The binder, a nanobody, covers a patch of the hydrogenase nickel incorporation protein HypA where a helix lies beside a β-strand. All structures and binding effects described here are computed rather than measured.

Target sequence: MHESGLITALLRQVEAQARAASASRVVGIELWVGALCGFSEAHLREHFAHEAQGSLAENAMLSVACSEDITHPDAAHLMLRSIEIR

Starting nanobody, numbered sequentially along the chain: QVQLQESGGGLVQPGGSLRLSCAASGDTFSIISMGWYRQSPGKQRELVATINTGNITSHVYSVKGRFTISRENAKNAWYLQMNSLKPEDTGVYYCHALLRNRAGSWGQGTQVTVSS

Backbone model:
């Protein structure tokens, strides 16, 4: 399932951004979900919570914006916009 | 070598706004991330916000909703928009460039004072 590959890639981006900032915890994550990405918001939240267990992003608050524009150049992608760190 | 110069600091009342600028020169294509840090009197320098070449940002909780980092590639400039300023935000603000395959580069700092 390429959904789990997308969440794994997202978590790698989050960790890289947090490490660049020398953060100990990620407490918030802002995401944008393309219309062709194949996630419902509920499915995305469930997969993220599972994959983030034990990581520095465990229990981070997700802010999710879901696009319905199938013509968007990033329509097939899950995009990290920002993180909130501690 | 990358040289950074901050500007835009000053004295402002609580609730006010300031926009800090960080101008980069030299080998600016080596910059992979820019950050703003601040140092309050008697405290260690702390991270405020970062932005990478993909426009992914990070910020600390204490500035959430009040500070926004951005960049203008055409001018080799990065900005920190600071709104709803508090006395706790007083300090010297530095930009710091994370460079590809080498130690980062620091600016000289700009003073921000929020009067109380």
């Amino acid at each position: 399932m390429h959904e789990s590959g997308l969440i794994t890639a997202l978590l790698r981006q989050v960790e890289a951004q947090a490490r660049a900032a020398s953060a100990s915890r990620v407490v918030g994550i802002e995401l944008w979900v393309g219309a062709l990405c194949g996630f419902s918001e509920a499915h995305l939240r469930e997969h993220f919570a599972h994959e983030a267990q034990g990581s520095l992003a465990e229990n981070a608050m997700l802010s999710v914006a879901c696009s319905e524009d199938i013509t968007h150049p990033d329509a097939a992608h899950l995009m990290l916009r920002s993180i909130e760190i501690r | 070598q990358v040289q950074l110069q901050e500007s835009g600091g000053g004295l402002v009342q609580p609730g006010g706004s300031l926009r800090l600028s960080c101008a980069a020169s030299g080998d600016t294509f080596s910059i992979i991330s820019m950050g703003w840090y601040r140092q309050s009197p008697g405290k260690q320098r702390e991270l405020v916000a970062t932005i990478n070449t993909g426009n992914i940002t990070s910020h600390v909780y204490s500035v959430k909703g009040r500070f926004t980092i951005s960049r203008e590639n055409a001018k080799n400039a990065w900005y920190l928009q600071m709104n709803s300023l508090k006395p706790e935000d007083t300090g010297v603000y530095y930009c710091h460039a994370l460079l590809r395959n080498r130690a980062g580069s620091w600016g000289q700092g700009t003073q921000v004072t929020v009067s109380s």

At the outset, the backbone of binder Thr57 and His59 in CDR2, and of framework Tyr61, pairs with the target strand at Arg81, Ile83 and Ile85. Binder Thr50, Asn52 and the Ile56 backbone hydrogen-bond to Gln17 on the target helix, while binder Lys64 forms a salt bridge with target Glu84.

In the first trial, Thr53Ser is a large predicted loss for binding. This CDR2 threonine has no steady contact with HypA, yet removing its methyl group leaves the binder without a reliable placement. The contacts do not explain why.

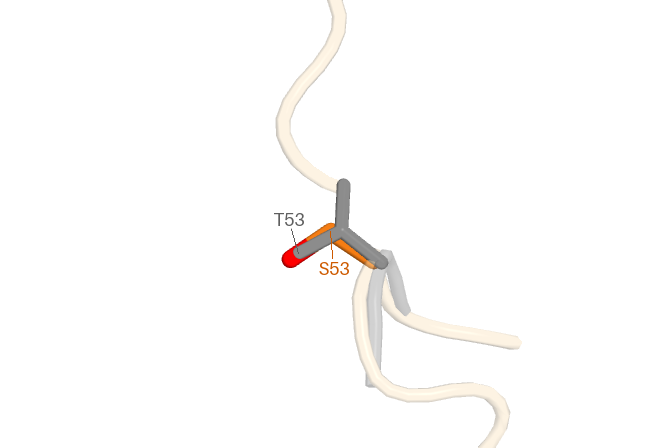
Thr53Ser overlaid on the earlier pose, with the old side chain gray and the new one orange; target residues, blue in the close-ups, are too distant to appear. In every panel, a dashed line is a polar contact in that particular model; the description keeps to bonds found in a majority of the models.

Predicted affinity following Leu98Met turns out lower. In CDR3, leucine only grazes target Ala20, whereas methionine lies against target Gly28, Ile29, Glu30, Met61 and Ser63. These contacts belong to a different pose, so they cannot be read as additions to the original interface.

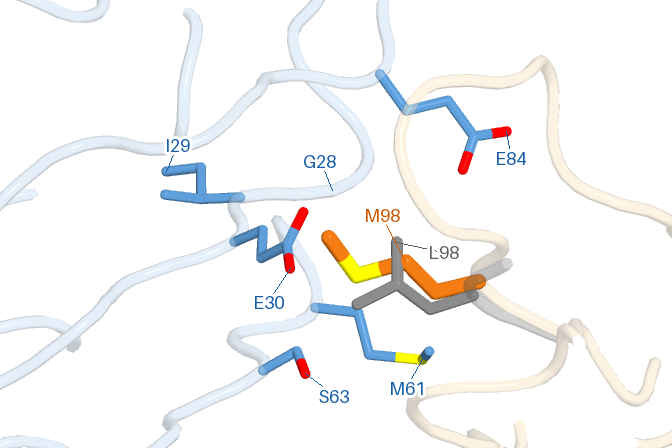
Leu98Met, with the old binder overlaid on the new pose, beside target Gly28, Ile29, Glu30, Met61, Ser63 and Glu84.

Introducing Ile56Thr into CDR2 sharply lowers the computed affinity. Isoleucine rests against target Gln17 and Leu80, and with threonine no dependable complex emerges. The smaller, more polar side chain probably covers the greasy Leu80 less well.

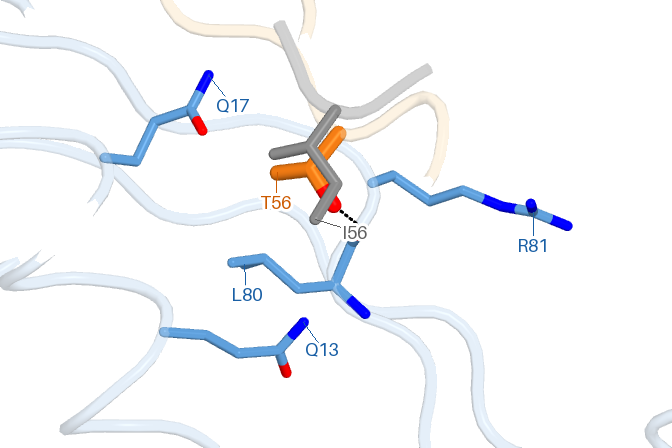
Ile56Thr with target Gln13, Gln17, Leu80 and Arg81.

For the Thr57Asn variant, predicted affinity declines steeply. Threonine pairs through its backbone with target Arg81 and Ile83. Asparagine could in principle do likewise, but it is less inclined to form strands, which may be why the binder's position becomes uncertain.

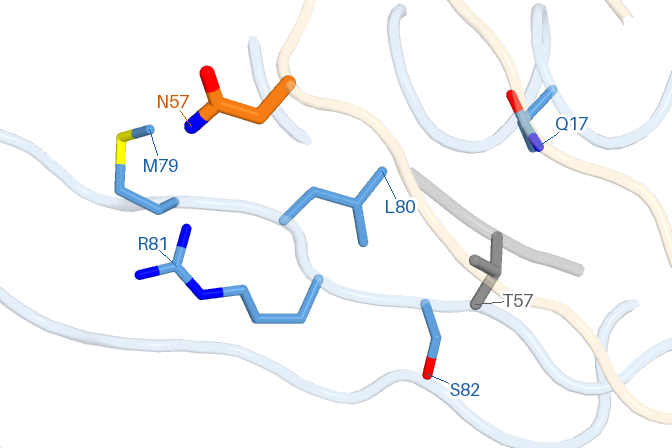
Thr57Asn overlaid on the earlier pose, near target Gln17, Leu80, Arg81 and Ser82.

By the prediction, Asn52Trp is a heavy loss for binding. The CDR2 asparagine hydrogen-bonds to target Gln17, while the tryptophan variant finds no convincing fit. A bulky indole is plausibly hard to accommodate so close to the helix.

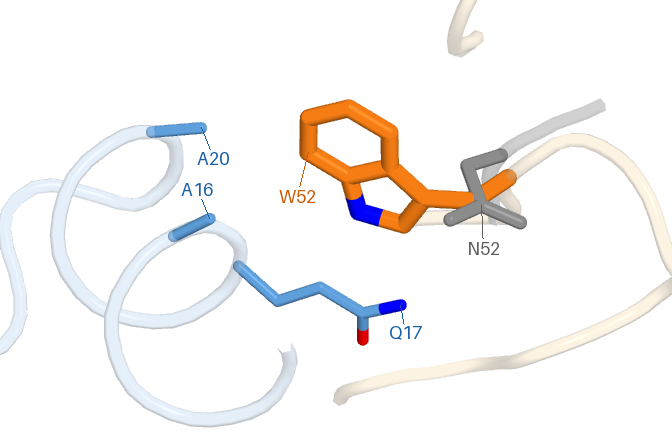
Asn52Trp with target Ala16, Gln17 and Ala20.

Modelled affinity after Ile56Trp turns out much lower. Isoleucine's contacts with target Gln17 and Leu80 give way to an unresolved binding mode. Taken with the threonine result, this suggests that the site needs a suitable size as well as hydrophobicity.

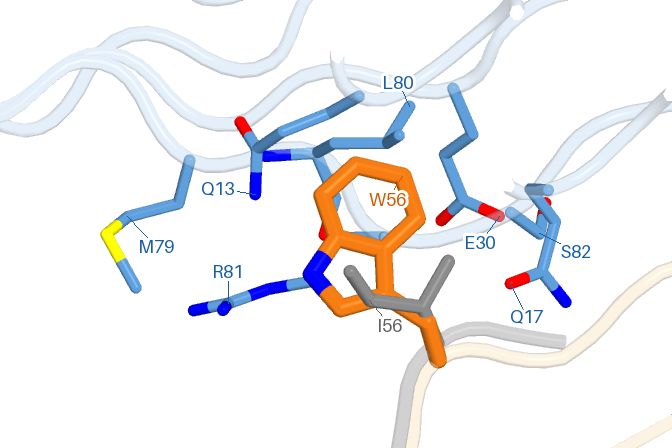
Ile56Trp overlaid on the earlier pose, near target Gln13, Gln17, Leu80 and Arg81.

Introducing His59Ile raises the predicted affinity. Isoleucine keeps the backbone pairing with target Ile83 and Ile85 and the contact with Glu84, giving up histidine's side-chain hydrogen bond to the Ile83 backbone. Being β-branched, it favors an extended chain and may steady the pairing. This becomes the best design so far, and subsequent trials carry Ile59.

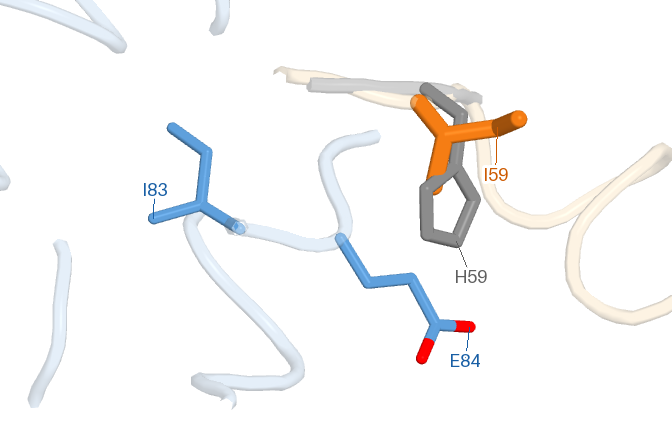
His59Ile with target Ile83 and Glu84.

With Thr57Gly, computed affinity falls a long way. The backbone bonds to target Arg81 and Ile83 are replaced by no trustworthy arrangement. Glycine retains the necessary backbone groups, but its flexibility probably makes a strand costly to hold.

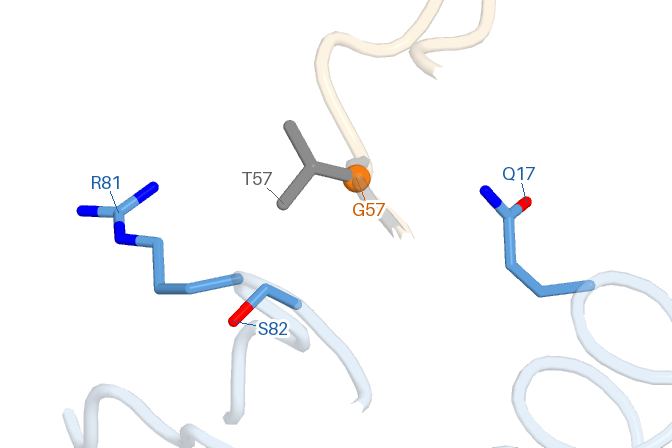
Thr57Gly with target Gln17, Arg81 and Ser82.

Ser58Tyr amounts to a major predicted loss. In the best design so far, this CDR2 serine touches target Ile83 and hydrogen-bonds to Gln17, placing it between strand and helix. Tyrosine yields no credible docking, perhaps because its ring is too large for that space.

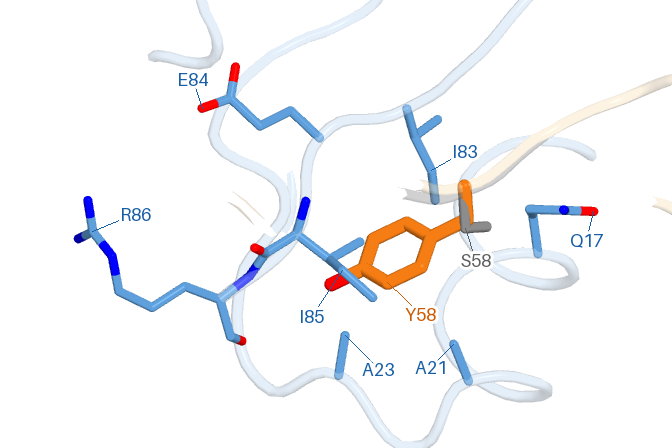
Ser58Tyr overlaid on the earlier pose, near target Gln17, Ala21, Ile83 and Ile85.

Expected affinity following Ile59Ser is far lower, and the complex is poorly defined. Isoleucine pairs with target Ile83 and Ile85 while leaning on Glu84. Serine offers less surface to that neighbor than either isoleucine or histidine, and probably supports the strand less well.

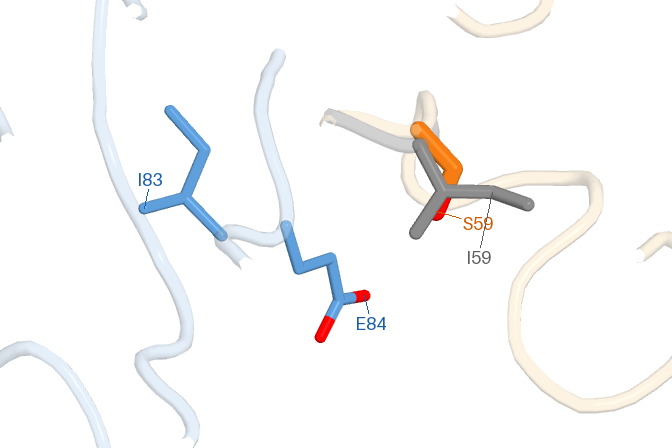
Ile59Ser with target Ile83 and Glu84.

Placing Thr57Tyr in the binder greatly reduces its predicted affinity. The pairing with target Arg81 and Ile83 can no longer be located with confidence. Tyrosine is generally comfortable in strands, so bulk or the loss of β-branching is the likelier cause.

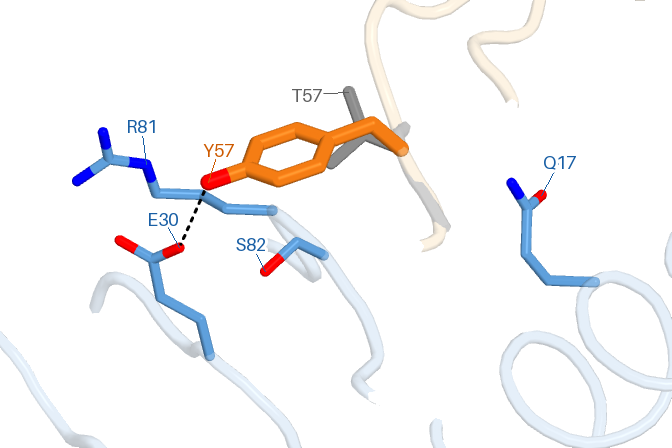
Thr57Tyr with target Gln17, Glu30, Arg81 and Ser82.

For the Asn55Val variant, modelled affinity drops sharply. This CDR2 asparagine merely brushes target Arg81, so the contacts say little about why no firm pose remains. Valine may be unsuited to the backbone shape of the loop here.

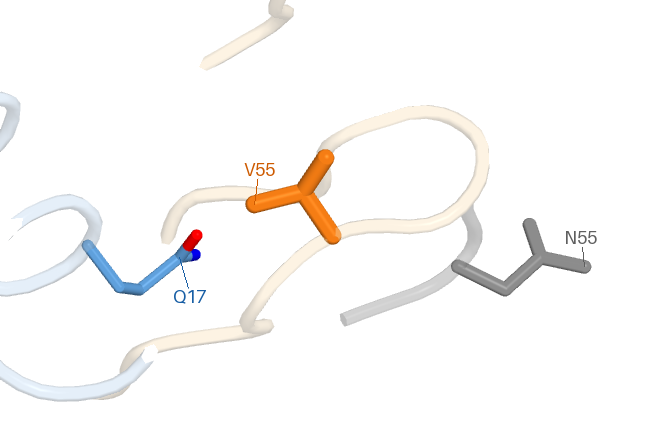
Asn55Val overlaid on the earlier pose, near target Gln17.

As computed, Ile59Pro is a severe loss for binding, and the binder's placement is left in doubt. Isoleucine's backbone bonds to target Ile83 and Ile85. Proline lacks the amide hydrogen that such pairing uses, and its ring would be expected to distort the strand.

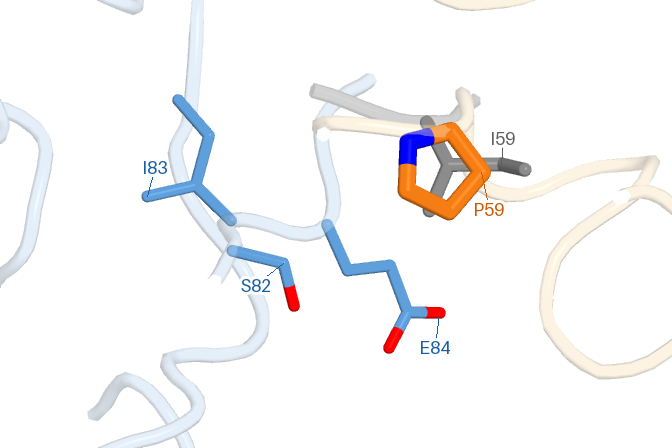
Ile59Pro with target Ser82, Ile83 and Glu84.

Predicted affinity after Ser58Leu turns out much lower. Serine's contacts with target Gln17 and Ile83 are succeeded by no well-supported fit. Leucine should suit Ile83 chemically, so, as with tyrosine, the side chain probably reaches too far.

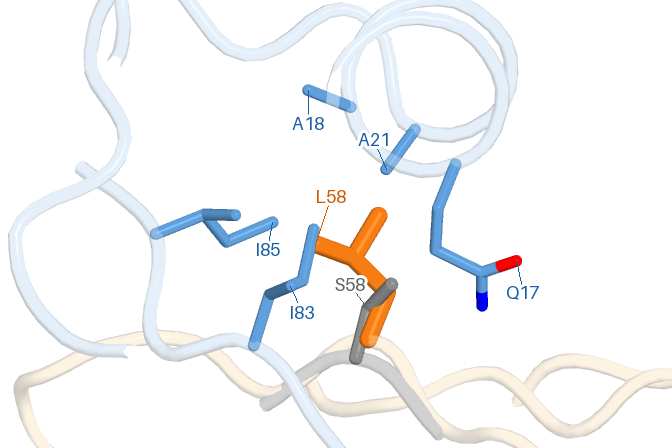
Ser58Leu overlaid on the earlier pose, near target Gln17, Ala21, Ile83 and Ile85.

Introducing Ile56Trp again, now alongside Ile59, lowers the computed affinity drastically. Where isoleucine sits against target Gln17 and Leu80, tryptophan once more gives an indeterminate complex. The change further along the strand does not appear to make its bulk acceptable.

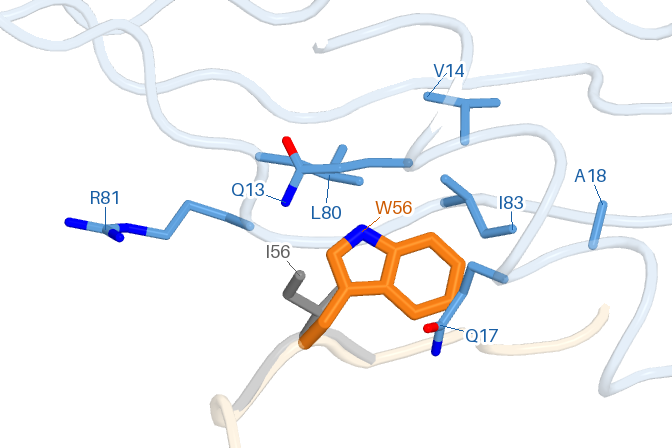
Ile56Trp overlaid on the earlier pose, near target Gln13, Gln17, Leu80 and Ile83.

For the Asn55Ser variant, predicted affinity holds about steady. Serine, like asparagine, only skims target Arg81. Elsewhere, binder Thr57 gains a hydrogen bond to target Ser82, and binder Thr50 loses its bond to target Gln17. The loop seems to accept small polar residues here more readily than valine, but the mutation is not carried forward.

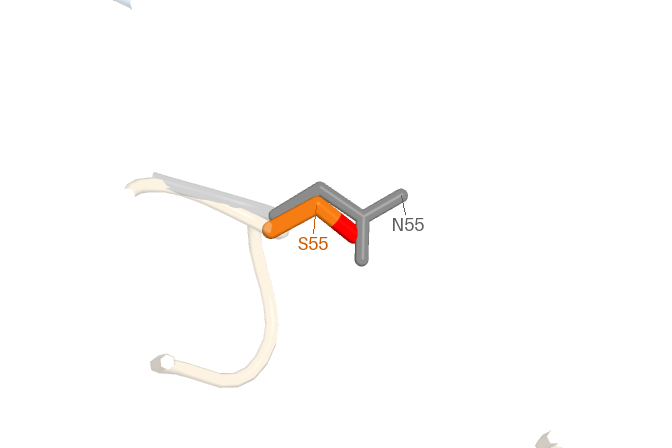
Asn55Ser, with no target residue near enough to be drawn.

Thr57Ile is a predicted gain for binding. The backbone pairing with target Arg81 and Ile83 persists, and isoleucine adds side-chain contact with Ser82, although binder Thr50 loses its hydrogen bond to target Gln17. Unlike asparagine, glycine and tyrosine, isoleucine preserves threonine's β-branching, which plausibly holds the strand in shape. The best design so far now carries Ile57 and Ile59.

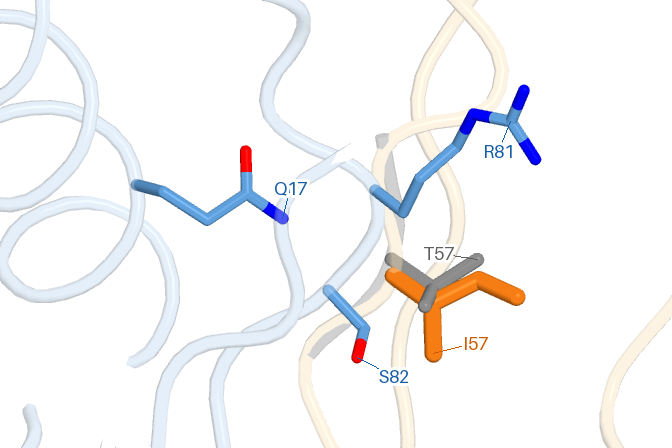
Thr57Ile with target Gln17, Arg81 and Ser82.

Computed affinity following Ser58Val turns out higher. Valine keeps the contact with target Ile83 and also reaches Ile85. Serine's hydrogen bond to target Gln17 disappears, as do those from binder Asn52 and the Ile56 backbone. Compact hydrophobic packing appears to outweigh these bonds, with valine short enough to fit where leucine and tyrosine may not. The mutation is kept.

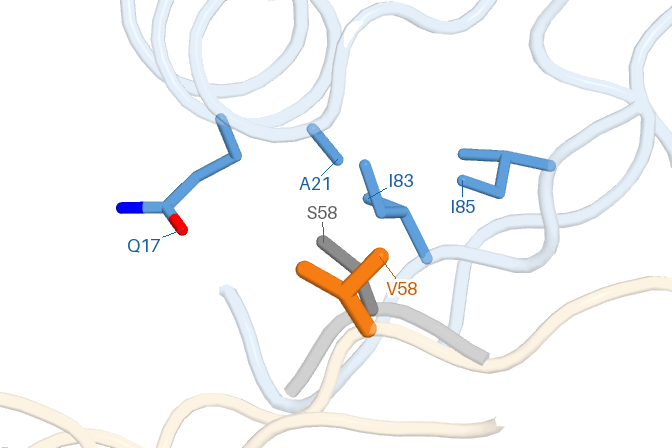
Ser58Val with target Gln17, Ala21, Ile83 and Ile85.

The best design overall is therefore Thr57Ile + Ser58Val + His59Ile, with a confidently modelled interface and far stronger predicted binding than the starting nanobody.

Final sequence: QVQLQESGGGLVQPGGSLRLSCAASGDTFSIISMGWYRQSPGKQRELVATINTGNIIVIVYSVKGRFTISRENAKNAWYLQMNSLKPEDTGVYYCHALLRNRAGSWGQGTQVTVSS

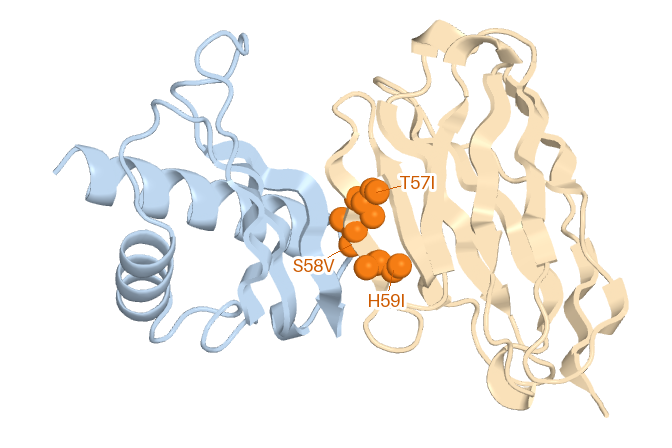
The whole final complex, with the target pale blue, the binder pale orange and the mutated side chains as orange spheres.

Against HypA, the predictions favor a binder that lays its own strand alongside target Arg81 to Ile85, paired through the backbone of binder positions 57, 59 and 61. Positions 57 to 59 do best with hydrophobic, β-branched side chains: isoleucine at 57 against target Ser82, the shorter valine at 58 against Ile83 and Ile85, and isoleucine at 59 against Glu84. Binder Ile56 supplies medium-sized nonpolar cover for target Gln17 and Leu80. Framework Val60, Tyr61 and Lys64, which were not varied, complete the contact with target Glu84 to Arg86.

The hydrogen bonds to target Gln17 appear dispensable when packing improves. The predictions disfavor tryptophan at binder 52 or 56, threonine at 56, asparagine, glycine or tyrosine at 57, leucine or tyrosine at 58, and serine or proline at 59. They also favor retaining binder Thr53, Leu98 and a small polar residue at 55, even though these hardly meet the target.